Side-chain edits in a minibinder against a type 11 methyltransferase

The target was methyltransferase type 11 from Haliangium ochraceum.

Target sequence: MRAVIDALFMGPTATAVAEALRAAGTDRGEVAVVGPVRLGRALGERGYEVVQIVDKPRTRLGAIARQVHAAPENLPLAEGELAAVVARGGHQDDWQRLVGEWQRVIADGGALVLVARAAAHEMARRALCSGLAGVEQRRIGGQVITSGAVIKV

Starting binder sequence: SDNDRYLVEIRNAYTDTHGELVINELTLYLPKKDAREFKDDLLEEIREDPDVTSVEYEPLGGDENGIAGSWKIIRQPGVIEVVITKLPN

Structure prediction before any mutation:
């Protein structure tokens, strides 16, 4: 029953996120989800190897490959370990620290996808200031999805 | 009774990222236990989803188990309609 409910309520957002990931060339590897577990499950149903970041252990993981208990600003993951990060974030006042940590764990050329209820112009500005390449935006409902490739020198 | 069966009819209509209307429909035939679980999960998501702007609810008579009902859920990016009907034995 949960899978049907996730498809109803999170499906449109998950589809839009998957479009952003594919546009950034991410169709393989581990994708961390910093956000609601239902988004992680919906992306797992779409074939992504989801690493769900949680603030407490969860029992209904569904198609999520694994969970990691951590604060979003301090992930116990190696530099460049992930193909992508999908996060409800970037709209916070402390966005530079958050986005910096998420970029750290993404491999060179991997994707960062930010989902936020915020002004599209501000989210684009923050993505560009963070050094993301190929910044694109999508809108789904009241949410702006801002994505780009992580460039490491 | 424990043998009661339910029809769950779902229509999800929303505007995608390209501005196109997407309509998905699903029909489920569920035993009482699963229908109750579905209803409980649906109500939890309605309560907790910040995108829901309104819900039009109508109870359907003839169901002593209190599961049957009709929900029209207005949410960004669209509308979810769910009807749970008790099937005759």
């Amino acid at each position: 029953m949960r899978a049907v409910i996730d498809a109803l309520f999170m499906g449109p957002t998950a589809t839009a996120v998957a479009e952003a990931l594919r546009a950034a060339g991410t169709d393989r590897g581990e994708v961390a989800v910093v956000g609601p577990v239902r988004l992680g499950r919906a992306l797992g149903e779409r074939g992504y190897e989801v690493v769900q970041i949680v603030d407490k252990p969860r029992t209904r993981l569904g198609a999520i490959a694994r969970q990691v208990h951590a604060a979003p600003e301090n992930l116990p993951l190696a530099e460049g370990e992930l193909a992508a990060v999908v996060a409800r974030g970037g709209h916070q006042d402390d966005w530079q620290r958050l986005v910096g940590e998420w970029q750290r764990v993404i491999a060179d050329g991997g994707a960062l996808v930010l989902v936020a209820r915020a002004a599209a112009h501000e989210m684009a500005r923050r993505a560009l200031c963070s050094g993301l390449a190929g910044v694109e935006q999508r809108r789904i409902g009241g949410q702006v999805i801002t994505s780009g490739a992580v460039i490491k020198v | 009774s424990d043998n009661d069966r339910y029809l769950v009819e779902i229509r999800n209509a929303y505007t995608d990222t390209h501005g196109e209307l997407v309509i998905n429909e699903l029909t489920l035939y569920l035993p009482k236990k699963d229908a109750r679980e579905f209803k409980d999960d649906l109500l939890e998501e309605i309560r907790e989803d910040p995108d829901v702007t309104s819900v039009e609810y109508e109870p359907l008579g003839g169901d002593e188990n209190g599961i049957a009902g009709s929900w029209k859920i207005i949410r960004q990016p669209g509308v979810i309609e769910v009807v749970i009907t008790k099937l005759p034995n």

All structures and binding effects described here were inferred by computation, and none was observed experimentally.

With I10V/N12L in place, predicted binding rose sharply over that of the starting binder. Both positions lay on the binder's first strand against target L8. V10 kept that contact, while L12 touched both L8 and target P12. Leucine plausibly suited this nonpolar surface better than the amide of asparagine, although the two edits were not separated. Binder Q76 also exchanged a hydrogen bond to the target G142 backbone for one from its own backbone to target R117. This mutant became the reference.

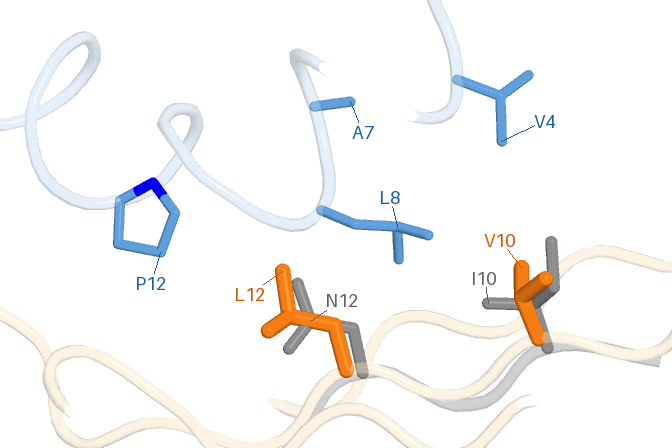
I10V and N12L near target L8 and P12, with old side chains in gray, new ones in orange and target residues in blue. Here and below, any dashes link polar atoms that lie close in one sampled model; the text goes by what most predictions agree on, which may be fewer bonds.

Computed against the reference, E45Y/R75Y was strongly negative for binding. E45, on the binder's helix, had formed salt bridges with target R2 and R38 while resting on I5 and F9. Tyrosine lay against F9 and R38 but could not pair with a charge. On the fourth strand, R75 had contacted target F9 and hydrogen-bonded to its backbone, whereas Y75 only grazed F9 and P12. Binder L26 and F38 also lost target V4. The missing polar bonds offered a likely explanation, and the mutant was dropped.

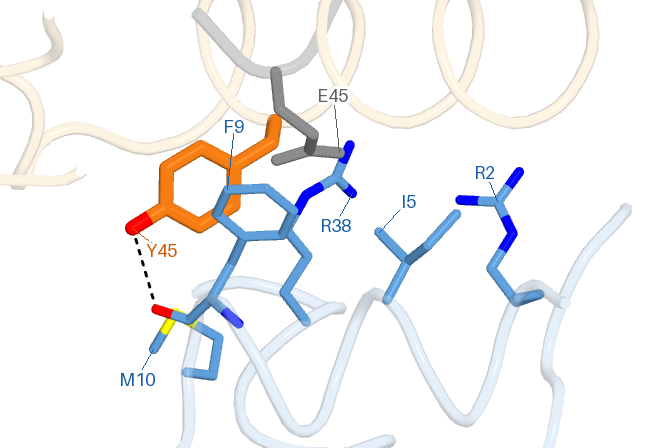
E45Y with target R2, I5, F9 and R38.

Modelled binding after Y14F/Q76H deteriorated markedly. F14, on the first strand, covered target P12 and I140 as the tyrosine had. In the binder's loop, H76 lay against target R117 and G142, without the backbone hydrogen bond to R117 or the G141 contact made by Q76. That bond or the tyrosine hydroxyl may have mattered, but these modest differences did not clearly account for so large a loss.

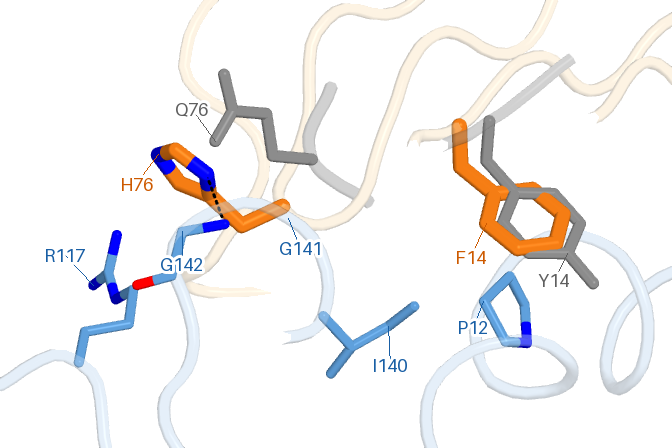
Y14F and Q76H with target P12, R117, I140 and G142.

With E45Q/P77K in place, predicted binding fell steeply, and the binder could not be placed reliably on the target. Glutamine preserved the size of E45 but removed the charge that had paired with target R2 and R38. Lysine introduced a charge where the binder's loop residue P77 had met nonpolar target P12 and I140. Either could have been damaging.

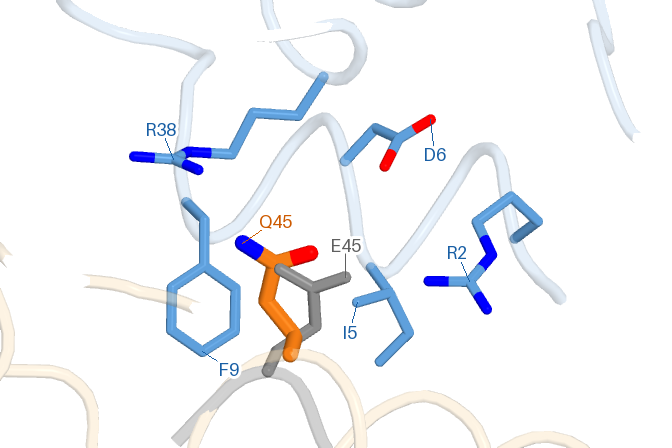
E45Q with target R2, I5, F9 and R38.

Y14F/I80W came out far below the reference in computed binding, with no dependable model of the complex. I80, on the fifth strand, had fitted against target L8 and F9, where tryptophan may have been too bulky. However, Y14F had now appeared in two poor mutants, so the loss of its hydroxyl near target P12 and I140 remained an equally open explanation.

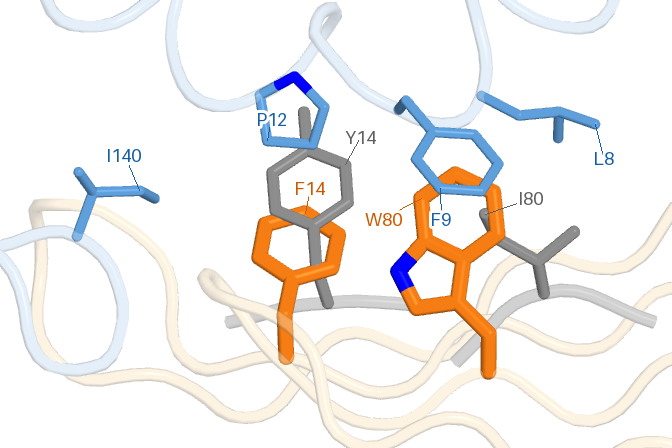
Y14F and I80W with target L8, F9, P12 and I140.

Predicted binding after L12W/D41F weakened greatly. W12 retained target L8 but lost P12. On the binder's helix, D41 had formed salt bridges with target R2 and R60, and F41 replaced these with packing against M1, R2, I5 and R60. The broader contact, together with small gains elsewhere, apparently did not repay the loss of the charge pairs, the P12 contact or both.

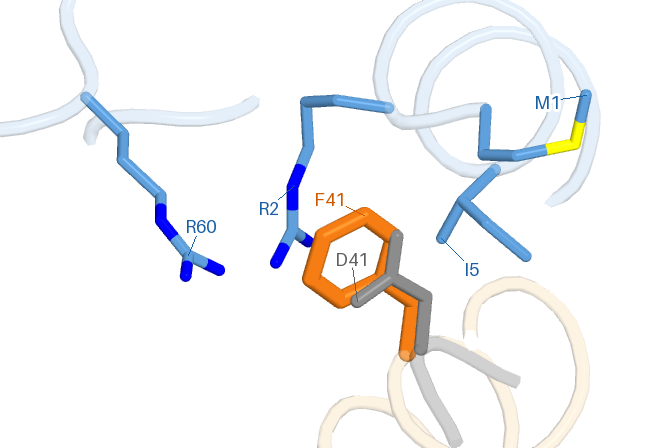
D41F with target M1, R2, I5 and R60.

With E45W/I80M in place, expected binding dropped sharply, and no trustworthy arrangement of the two chains emerged. Tryptophan put a large neutral ring where E45 had bridged target R2 and R38. Methionine stayed nonpolar but lacked the branched shape that I80 had presented to target L8 and F9. Loss of the acid was the more obvious suspect, though it was not isolated.

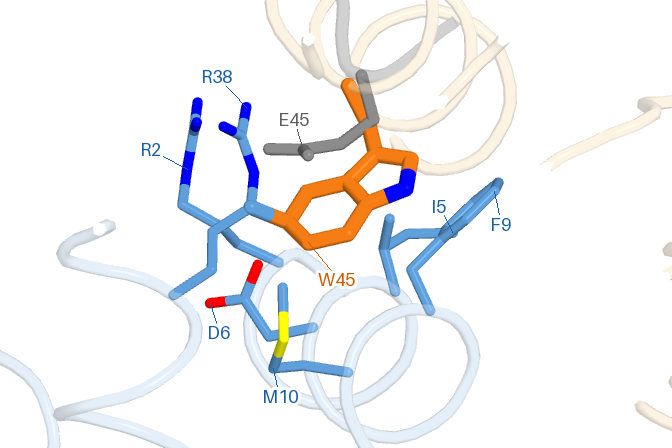
E45W with target R2, I5, F9 and R38.

Relative to the reference, F38R/E45Q was computed to be very unfavorable, and the binding mode became uncertain. F38, on the binder's helix, had covered target M1, V4 and I5. Arginine brought a positive charge to that hydrophobic patch just as E45Q removed a negative one, which probably left the helix poorly matched to a surface bearing target R2 and R38.

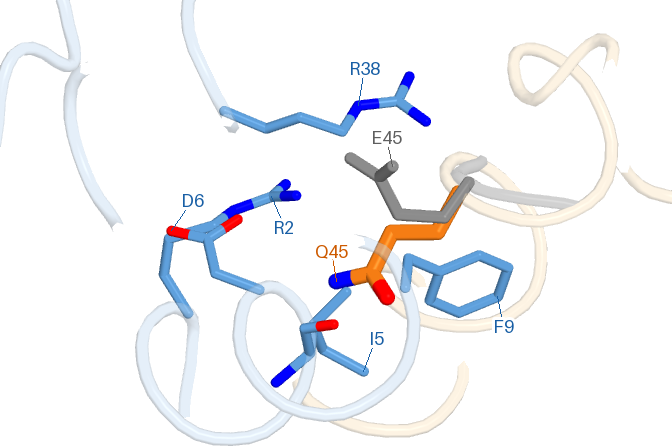
E45Q laid onto the reference pose, with target R2, I5, F9 and R38.

Modelled binding after L42P/D51Y deteriorated severely, leaving no credible complex. Binder L42 had rested on target I5 and F9 from within the helix, which proline would be expected to distort because it cannot donate a backbone hydrogen bond. D51Y also removed a salt bridge between a binder loop and target R117.

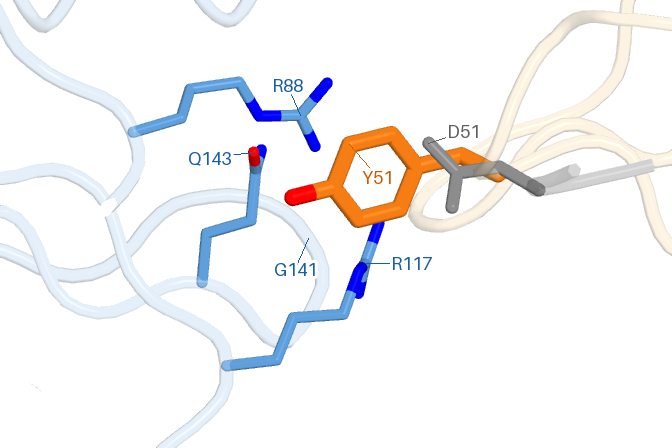
D51Y laid onto the reference pose, with target R117 and Q143.

With E44Q/R75I in place, predicted binding fell a long way. On the binder's helix, the salt bridge from E44 to target R2 became a hydrogen bond. I75 still touched target F9 but, like Y75, had no hydrogen bond to its backbone. Binder L12 lost target L8, and L26 and F38 lost V4. The V4 contacts had thus vanished with both replacements of R75, suggesting that the arginine helped to seat the binder.

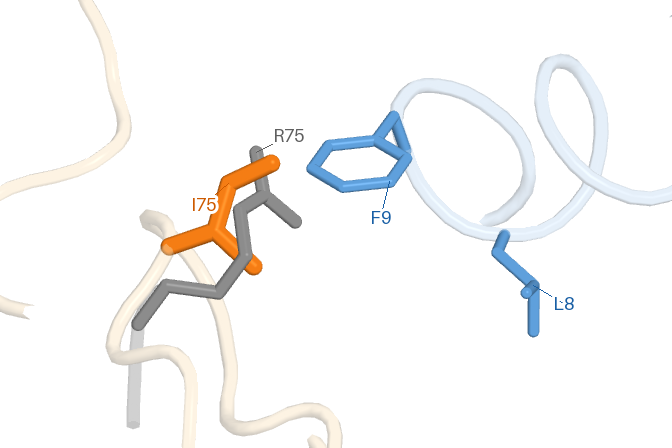
R75I with target L8 and F9.

Compared with the reference, Y14S/L42K was strongly negative for computed binding, and its position on the target was unresolved. Serine removed the ring that had covered target P12 and I140, while lysine placed a charge where leucine had met I5 and F9. Both edits presumably weakened hydrophobic packing.

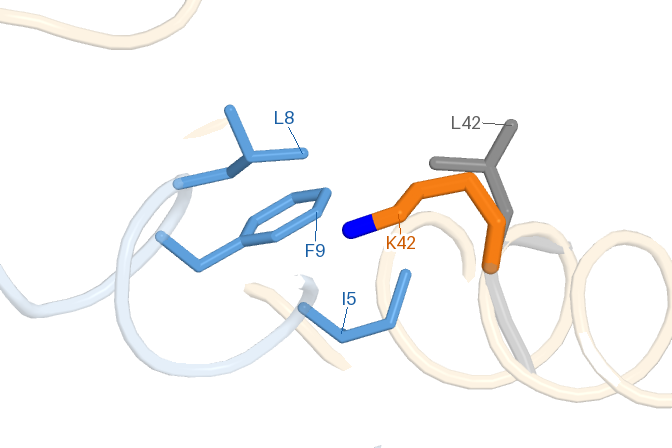
L42K laid onto the reference pose, with target I5, L8 and F9.

Predicted binding after E44Y/D51Q remained comparable. Y44 made no persistent contact with the target, so the salt bridge to R2 was gone. Q51 lay against target R117 and hydrogen-bonded to it in place of the former salt bridge. These two charge pairs therefore seemed dispensable, which pointed further toward R75I as the cause of the loss with E44Q/R75I. The reference was unchanged.

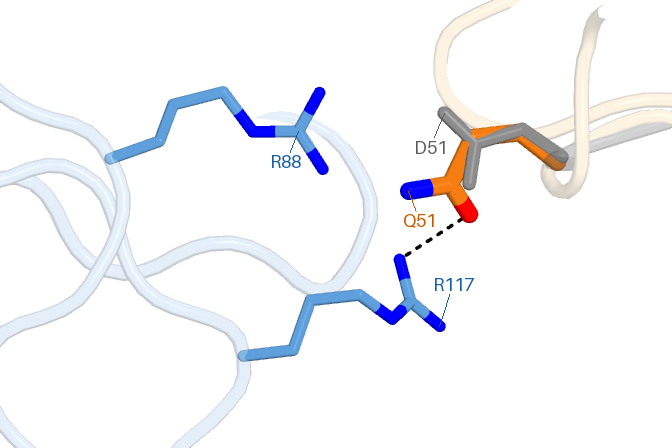
D51Q with target R88 and R117.

With I23T/P77I in place, predicted binding rose. Position 23, on the binder's second strand, had no lasting target contact as either residue. I77 kept target P12 but lost I140. Neighboring Q76 traded its backbone hydrogen bond to target R117 for one from its side chain and left G141. Removing proline may have let the loop settle differently, but the contacts did not clearly explain the gain. Both edits were carried into the new reference.

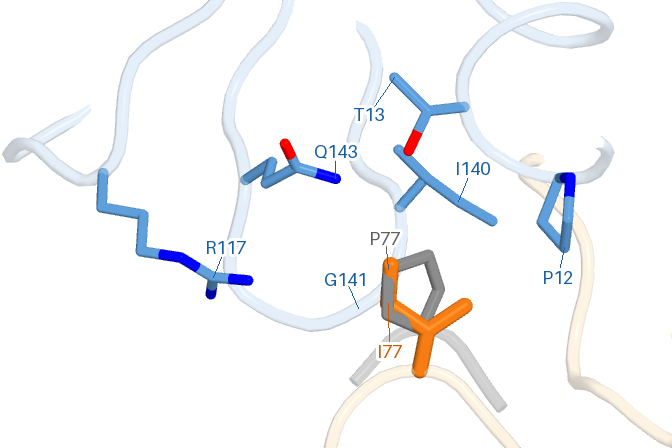
P77I with target P12, R117 and I140.

Computed against this reference, L12R/D34A was heavily unfavorable for binding. R12 still lay on target L8 and P12 and added hydrogen bonds to the backbone of A7 and L8. Position 34, on the binder's helix, only brushed target M1 before and after. Binder L26 and F38 lost target V4, and D49 lost F9. A long charged residue on this nonpolar surface may have shifted the binder at a cost that the new bonds could not offset.

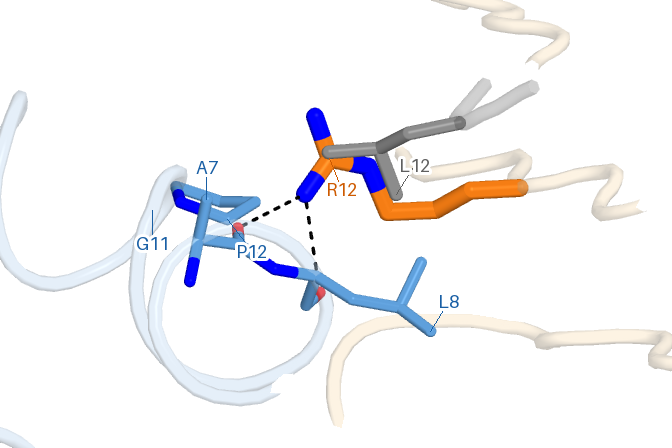
L12R with target A7, L8 and P12.

Modelled binding after L42F/I46T declined, though less severely. On the binder's helix, F42 kept target F9 but lost I5, and position 46 was only marginally in contact with F9 as either residue. Taken with the proline and lysine mutants, this suggested that position 42 needed the shape of leucine as well as its hydrophobicity. The edits were not kept.

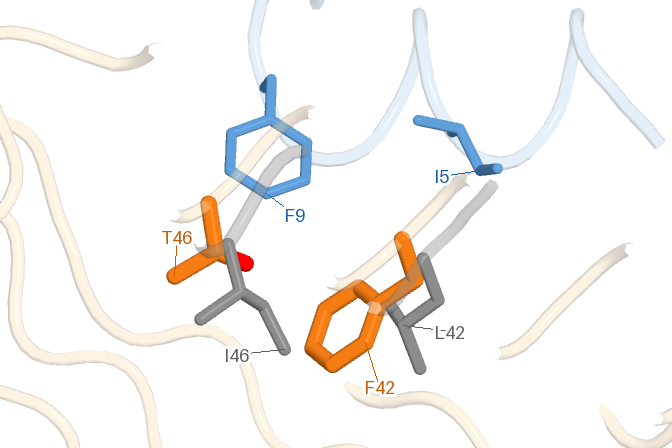
L42F and I46T with target I5 and F9.

With H18R/Q76K in place, predicted binding improved. In the loop after the binder's first strand, H18 had scarcely reached target E19, whereas R18 formed a salt bridge with it. K76 gave up the hydrogen bond to target R117 and sat close to that like charge, while binder I77 gained target G141. The new salt bridge was the likeliest source of the gain, and Q76K may merely have been tolerated. This mutant became the reference.

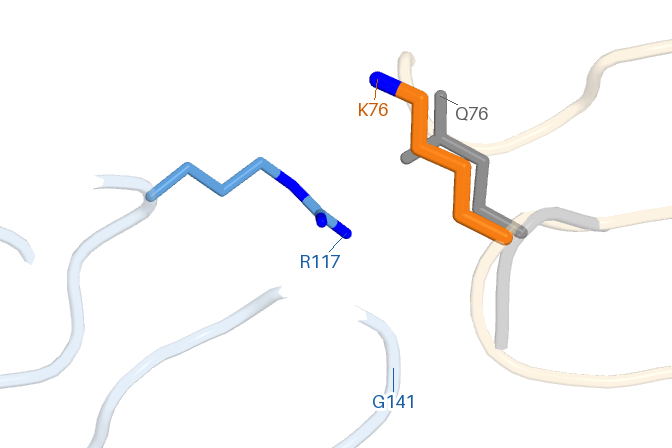
Q76K with target R117 and G141.

D16S/L30F was computed to bind far less well than the reference. Position 16, on the first strand, made only glancing contact with target I140 in either form. F30, on the second strand, lay on target M1 as leucine had, and binder D34 and E37 gained contacts with M1. The contacts did not explain this loss.

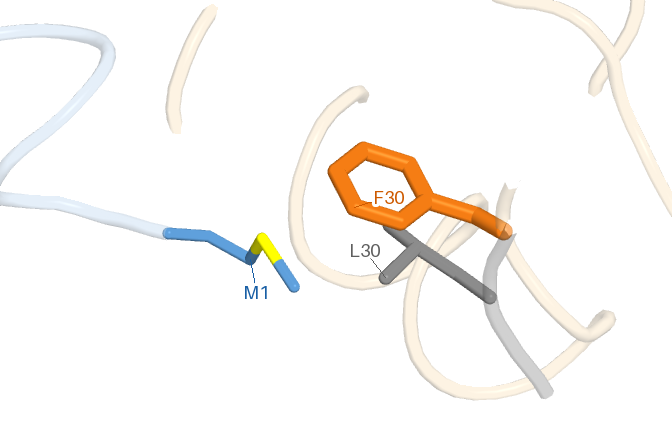
L30F with target M1.

Predicted binding after T17Y/E45Q deteriorated greatly. The binder's loop residue T17 had touched target A16 and R138 and hydrogen-bonded to E19. Tyrosine lay against all three but lost the bond. Q45 kept target I5 and F9 and hydrogen-bonded to R38, yet both its salt bridges disappeared, as did that from binder D49 to R38. Every mutant lacking E45 had fared much worse, consistent with a need for its charge, although each carried a second edit.

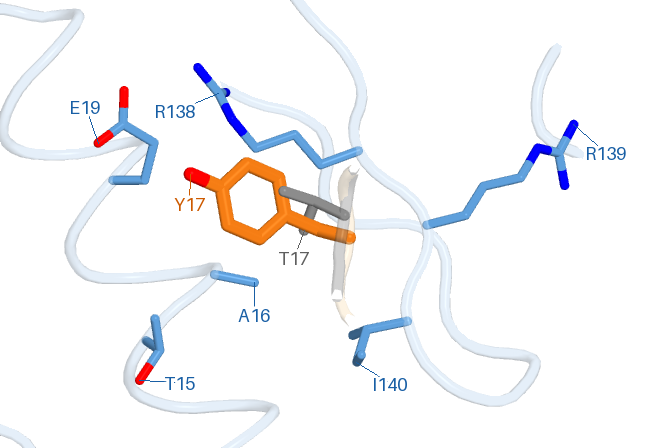
T17Y with target A16, E19 and R138.

The best design overall was the reference reached with H18R/Q76K, carrying I10V/N12L/H18R/I23T/Q76K/P77I. It was predicted to bind far better than the starting binder, and its interface was modelled with confidence.

Final binder sequence: SDNDRYLVEVRLAYTDTRGELVTNELTLYLPKKDAREFKDDLLEEIREDPDVTSVEYEPLGGDENGIAGSWKIIRKIGVIEVVITKLPN

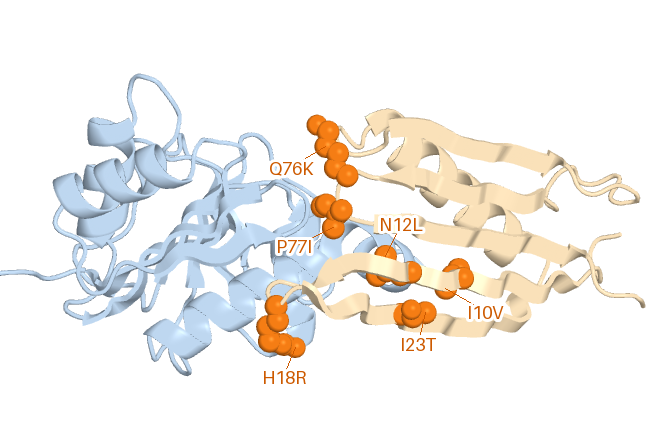
The whole final complex, with the target in pale blue, the binder in pale orange and side chains that differ from the start as orange spheres.

The predictions favored a binder that covered the target's nonpolar M1, V4, I5, L8, F9 and P12 with closely fitting hydrophobic side chains. These were aliphatic at binder positions 10, 12, 26, 30, 42, 77 and 80, and aromatic at F38 and at Y14, which also reached target I140. Around this core, they favored acids at binder 41 and especially 45, facing target R2, R38 and R60, with D49 also pairing with R38. They further favored R75 for its bond to the target F9 backbone, and T17 and R18 for their bonds to target E19. Binder positions 44 and 51 appeared more permissive. Since all edits were paired, these assignments remained inferences, but the predictions argued against placing charges or larger rings in the hydrophobic core, putting proline in the helix, or trading the central salt bridges and hydrogen bonds for extra packing.